How can a small protein hold on to a surface where hydrophobic side chains lie among many carboxylates? Covering the hydrophobic groups also takes water away from nearby charges, which then need new partners. That is the problem posed by this site on a SUKH-4 family immunity protein from Micrococcaceae. All structures and outcomes here come from computational prediction, and none is an experimental measurement.

The target sequence is: MNDDQIAEGLAPLVPIGLEDIPLDGNWLEPPFNNDESGRAVIFNDGDFQFVAVNRSTGAVYCVCEDDESLMASSLAQLVDIATVWGAIDRDSVGPEDDDADFAKVAIDFEQRLKKIDPAAARPNEFWSLYAEELSNSS

The starting minibinder, of 83 residues, is: NFNLEGLDPSDIKNVKLLIFRVLRFIKAVERFGLTEENRERVDRVKEHAKELARGNGDKEKVVRKIFEAMEDLFQGVLADILQ

The predicted pose of the binder on its target:
């Protein structure tokens, strides 16, 4: 995938959907720099973490030091996942302090995640960990 | 409400969960509009979270620094709202 193909794949999320992804930093514009593996860097937060797209497969990873997690198996799947999450986040349920509501939100999100991208729904991948954090809110 | 009791910070999963919790908290407080002083407090929280993510040194001490910095931020934001 070249930079134009990556930008086109992300276009449905620009600008609002990208802000819903649980990351704090800068979503980048083409031309994209490459990481050490030749993946396109589409987001960074200084030297803390970055998001990279595998140009051969379209898979999207969140990288922090020596650890990385799958965000999506493709840009299209990332768009679908982020869209589902953005709708949930923007439509916050009634009393936001109700732990039962957060647990239900997390379960529902995990079920939708697994349907969109089973690989991204594996334990300890990006969105699975975020769903776990939501269920742990008290 | 920031609690790591019973969670081992040498486990990378618990580190990642804490980082997500930190990010959620920062995003929530940013909605109130941050004073320059509270933005400095956010920066300190992020700095400590980066230290934990690097995995060097005494992880338990770094986790305590994170919780202390988050509490400082929370109290700073609360003070601004009450003004």
């Amino acid at each position: 995938m070249n930079d134009d193909q990556i930008a086109e794949g992300l276009a449905p999320l620009v600008p609002i959907g990208l802000e819903d992804i649980p990351l704090d930093g800068n979503w980048l514009e083409p031309p994209f720099n490459n990481d050490e593996s030749g993946r396109a860097v589409i987001f960074n937060d200084g030297d803390f973490q970055f998001v990279a797209v595998n140009r051969s497969t379209g898979a999207v990873y969140c990288v922090c030091e020596d650890d990385e997690s799958l965000m999506a198996s493709s840009l299209a799947q990332l768009v679908d996942i982020a869209t589902v999450w953005g709708a949930i986040d923007r439509d916050s349920v009634g009393p936001e302090d109700d732990d039962a509501d957060f647990a239900k939100v997390a379960i529902d999100f995990e079920q939708r995640l697994k349907k969109i991208d089973p690989a991204a729904a594996r334990p300890n991948e990006f969105w699975s960990l975020y769903a776990e954090e939501l269920s742990n809110s008290s | 409400n920031f609690n790591l009791e019973g969670l081992d910070p040498s486990d990378i999963k618990n580190v990642k969960l804490l980082i997500f919790r930190v990010l959620r908290f920062i995003k929530a407080v940013e909605r109130f509009g941050l004073t320059e002083e509270n933005r400095e407090r956010v920066d300190r929280v992020k700095e400590h979270a980066k230290e934990l993510a690097r995995g060097n040194g005494d992880k338990e001490k770094v986790v305590r620094k994170i919780f202390e910095a988050m509490e400082d931020l929370f109290q700073g934001v609360l003070a601004d709202i009450l003004q």

Binder helix 1 lies against the target helix bearing L129, Y130, E132 and E133, while binder helix 2 and the following loop sit near target D47 and F48. Each variant edits the binder and is compared with the parent sequence, the best design up to that point.

What happens with K16R/K50R, in helices 1 and 2? The variant scores below the parent sequence. R16 repeats the lysine's salt bridge to target D67, and R50 gains bridges to target D47 and E65. However, the pose shifts and binder I19 and A53 leave target F48, which may outweigh the new charge pairs.

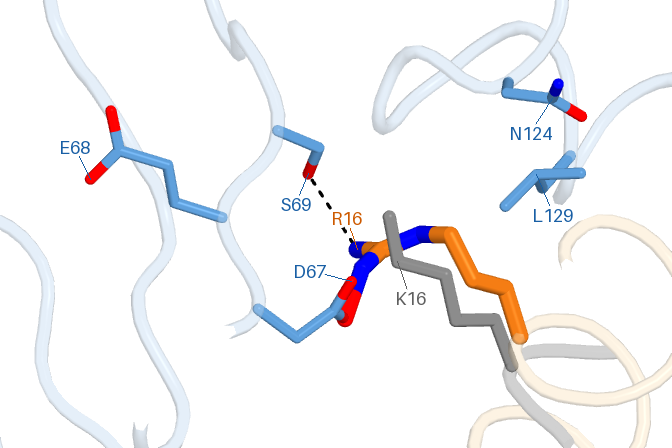
K16R near target D67 and L129, with the old side chain gray, the new one orange and target residues blue. The close-ups each come from a single predicted structure, whose polar contacts are dashed; the text goes by what most predictions agree on, which may be fewer bonds.

How does L17K, in helix 1, fare? It is disfavored by the calculation. The lysine keeps the leucine's packing against target L129, E132 and E133 and adds a salt bridge to E132. That bridge may not repay the cost of partly burying a charge.

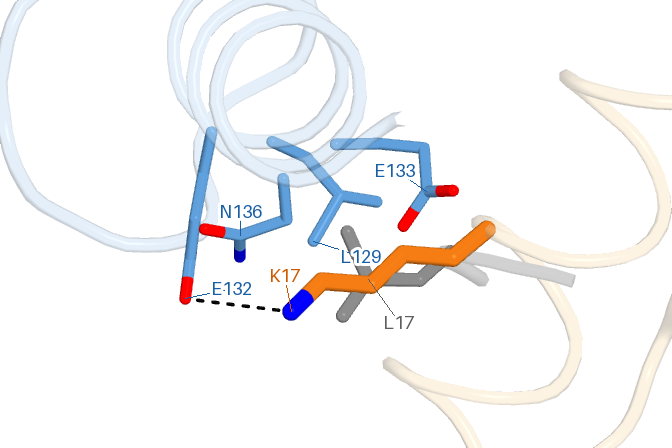
L17K beside target L129, E132 and E133.

What does F20L do, one turn further along? It is expected to enhance affinity. Leucine gives up the ring's contacts with target P22 and F126 but keeps L129, Y130 and E133. The pose shifts and binder K16 gains a hydrogen bond to the target E68 backbone, so the smaller side chain may let the helix settle better. F20L joins the parent sequence.

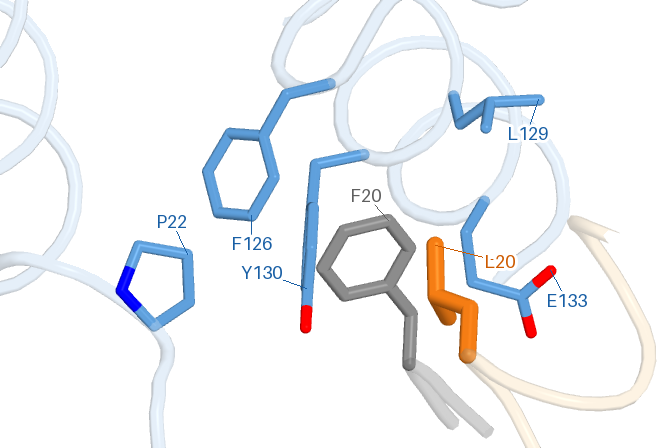
F20L among target P22, F126, L129, Y130 and E133.

Can arginine replace lysine in K13R, early in helix 1? This variant comes out far behind in the prediction. R13 still touches target N124 but lacks the lysine's salt bridge to E132, and binder L20 loses contact with target E133. Keeping a charge does not guarantee keeping its partner.

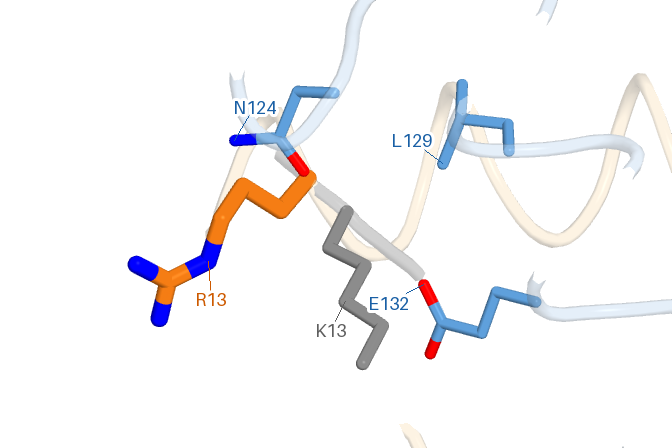
K13R with target N124, L129 and E132.

What follows from R21H/R54V, in helix 1 and the loop after helix 2? The pair is expected to reduce affinity greatly. H21 trades a salt bridge with target E133 for a hydrogen bond, V54 loses the bridge to target E65, and the pose moves. Lost charge pairing is a likely cause, though the two edits cannot be separated.

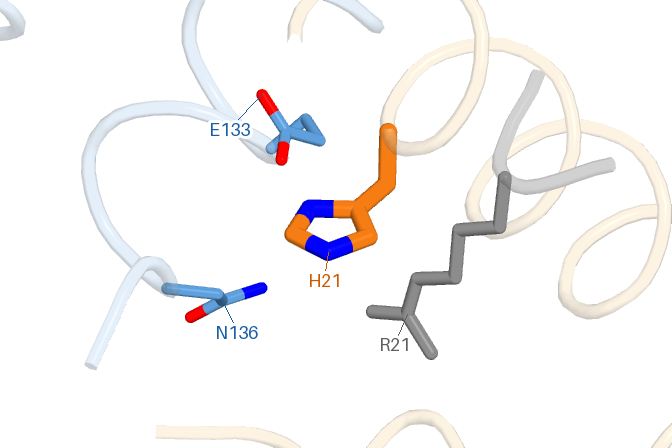
R21H next to target E133 and N136.

And G55K, in that same loop? The calculation favors it. The glycine has no lasting target contact, whereas K55 rests against target D66 and forms a hydrogen bond to it involving the backbone. Binder A53 also gains backbone hydrogen bonds with target D66 and D67. With no new salt bridge, a better seated loop may explain the gain. G55K is carried forward.

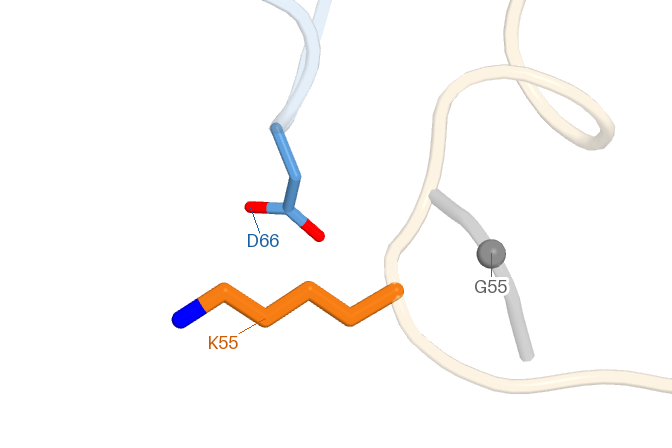
G55K beside target D66.

Where does R24I, in helix 1, land? It scores below the parent sequence. Isoleucine still touches target E133 but cannot make the arginine's salt bridge, which suggests that the charge matters here.

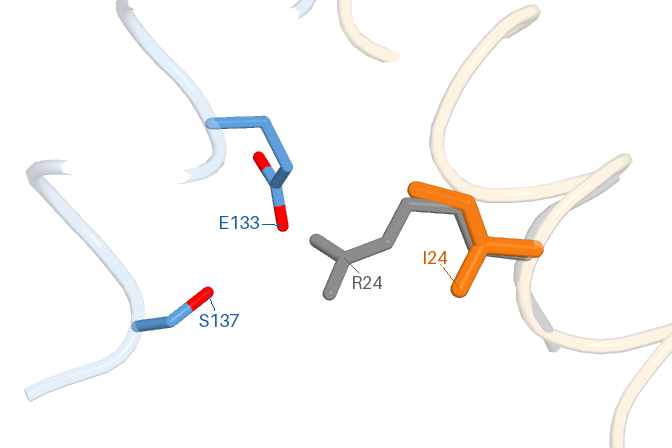
R24I near target E133 and S137.

What about the neighboring helix edit L23M? The prediction puts it far behind. Methionine lies against target F48 just as leucine does, although binder A53 loses its backbone bond to target D67. The contacts do little to explain so large a drop.

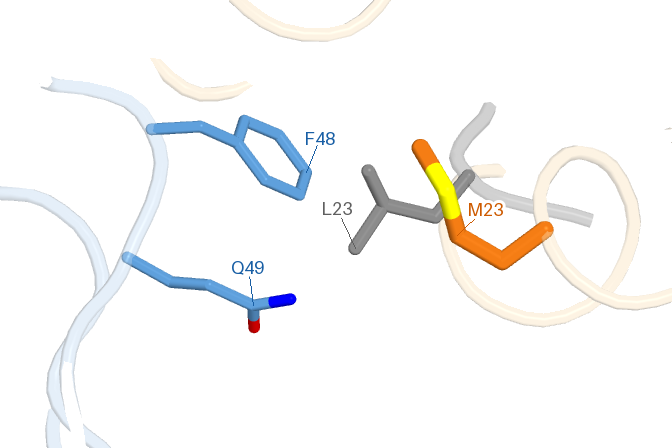
L23M with target F48 and Q49.

What if that side chain is removed, in L23G? The variant scores about level, and the parent sequence stays. Glycine hardly reaches target F48, while binder I19 gains contact with target D67 and binder R24 with target Y130. The leucine's packing appears replaceable. The A53 bond to target D67 disappears here too, so that loss alone cannot explain the methionine result.

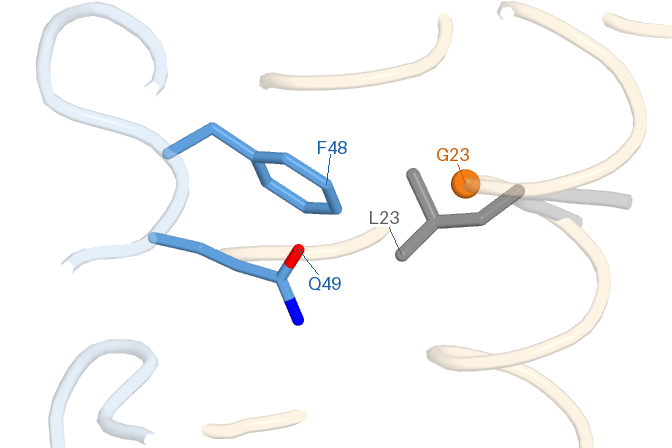
L23G with target F48 and Q49.

How does a ring fare there, in L23H? It is strongly disfavored by the calculation. Histidine leaves target F48 and lies against the target's own L23 and D24. This position seems to tolerate losing its side chain better than taking a large one of a different shape.

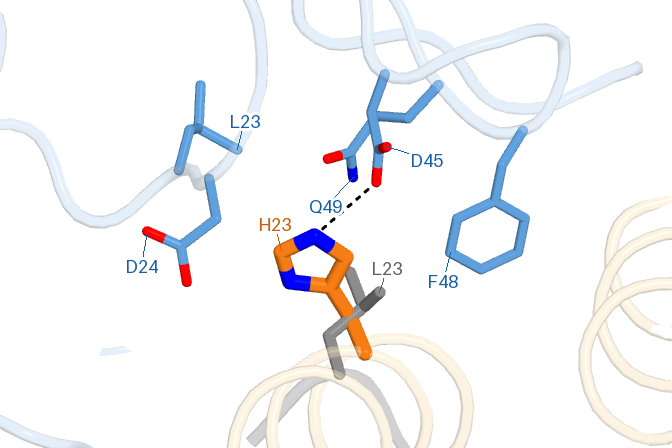
Binder L23H among target L23, D24, D45 and F48.

What is the effect of K13H/K16E, both in helix 1? A large reduction in affinity is expected. H13 loses target N124 and E132. E16 puts a negative charge beside target D67, where lysine makes a salt bridge, and drops the hydrogen bonds to target E68 and S69. Repulsion and lost pairing probably both contribute.

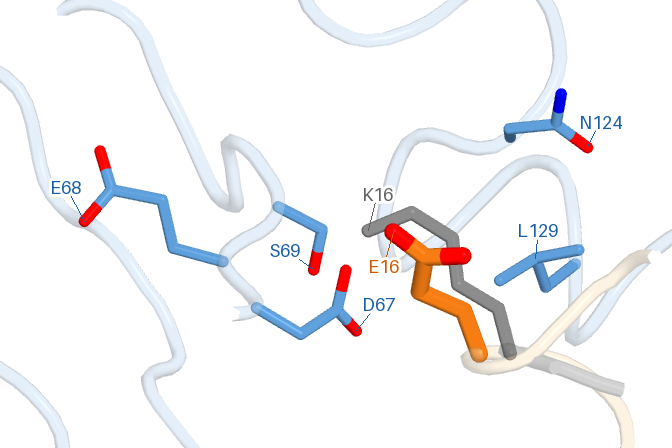
K16E facing target D67, E68, S69, N124 and L129.

How does A53L, at the end of helix 2, compare? It comes out roughly even and is not kept. Leucine touches target C64 and D67 but lacks the alanine's backbone bonds to D66 and D67. New hydrogen bonds from binder K16 and K50 to the target backbone may offset the losses.

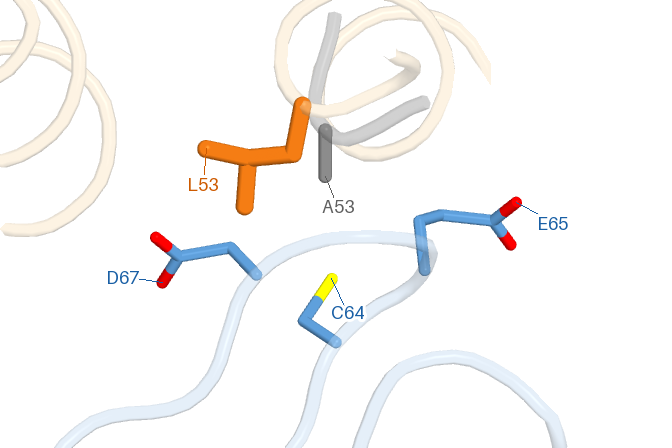
A53L against target C64, E65 and D67.

What comes of I12E/K13R, in helix 1? The variant comes out ahead in the prediction. E12 replaces a barely engaged isoleucine and sits near the like charge of target D67. R13 now keeps the salt bridge to target E132, adds packing with P123 and L129, and hydrogen bonds to the P123 backbone. K13R alone scores far lower in the earlier background, so its value seems to depend on context, whether E12, K55 or both. Both edits enter the parent sequence.

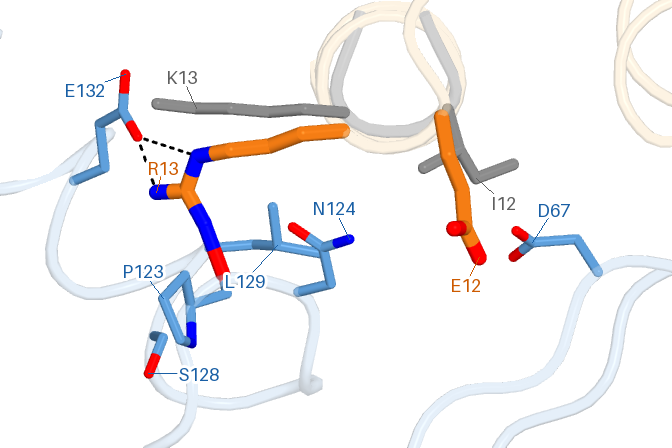
I12E/K13R with target D67, P123, N124, L129 and E132.

What does L4E do, in the N-terminal loop? The calculation has no clear preference, so the parent sequence stands. Neither residue makes lasting contact with the target. Binder K27 loses its salt bridge to target D24, apparently at little cost.

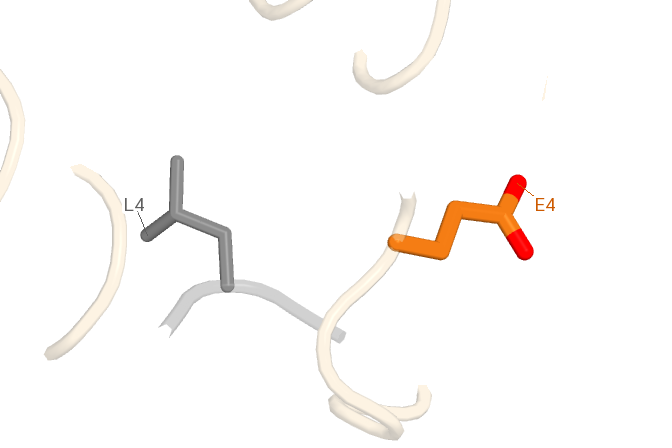
L4E, with the old binder overlaid on the new pose and no target residue near enough to draw.

How does E12D/R54D turn out, in helix 1 and the loop after helix 2? It scores far below the parent sequence. D12 withdraws from the target, while D54 exchanges the salt bridge with target E65 for a like charge near D66. The reversal is the likelier cause, although it is not tested alone.

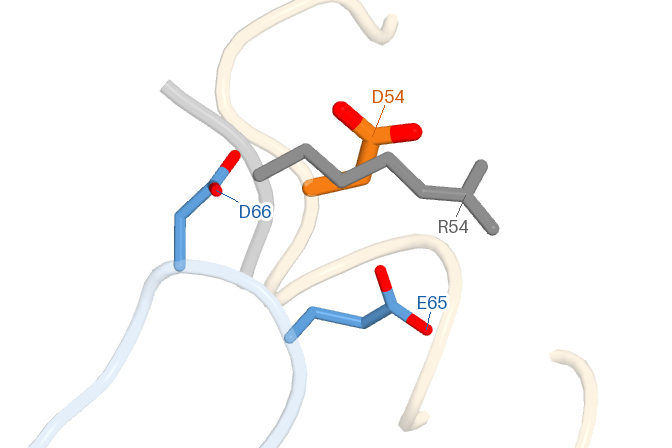
R54D near target E65 and D66.

What about R13V/A53N, one edit in each of helices 1 and 2? The pair falls far behind in the prediction. V13 retains only target N124, giving up P123, L129 and the E132 salt bridge. N53 adds packing with target D67 but loses the backbone bond to it. Since position 53 tolerates leucine, suspicion falls on R13V, without proof.

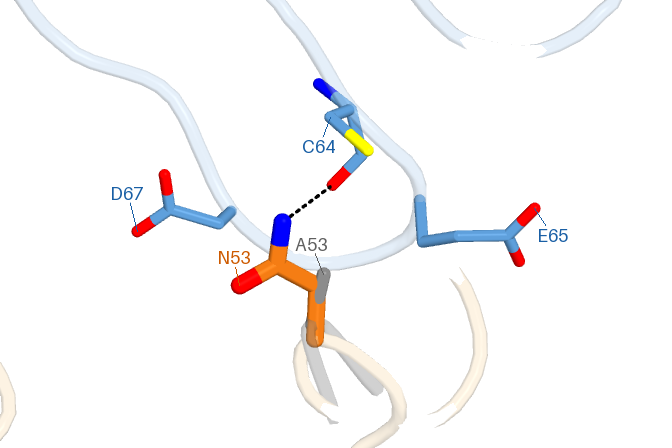
A53N beside target C64, E65 and D67.

The best design overall carries I12E/K13R/F20L/G55K. It scores far above the start, and its interface is predicted with confidence.

Its sequence is: NFNLEGLDPSDERNVKLLILRVLRFIKAVERFGLTEENRERVDRVKEHAKELARKNGDKEKVVRKIFEAMEDLFQGVLADILQ

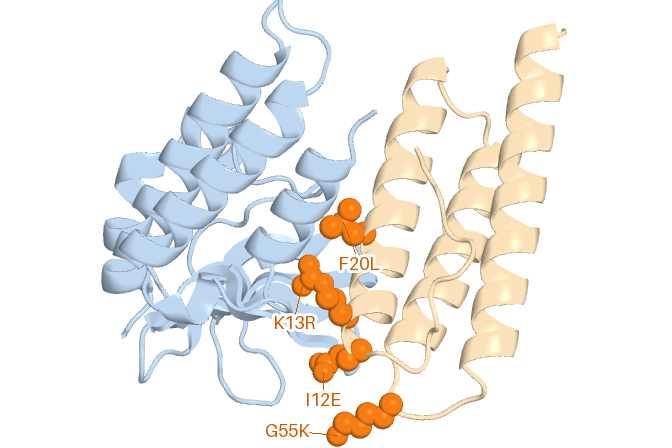
The final complex, with the target pale blue, the binder pale orange and the side chains that differ from the start as orange spheres.

What, then, does this target want? The predictions favor a hydrophobic center ringed by positive charge. Binder L17 and L20 cover the patch around target L129, with leucine preferred to lysine at 17 and to phenylalanine at 20. Around them, binder R13 pairs with target E132, K16 with D67, R21 and R24 with E133, and R54 with E65, though much of this evidence comes from paired edits. Arginine at 13 is favored only alongside E12 and K55. At the target's 64–67 stretch, the calculation prefers lysine to glycine at binder 55 and accepts alanine or leucine at 53.

The predictions disfavor methionine or histidine at binder 23, variants with acids at 16 or 54, and those that strip away the basic side chains of 13, 21 or 24. Extra salt bridges do not by themselves raise predicted affinity, even on so acidic a surface.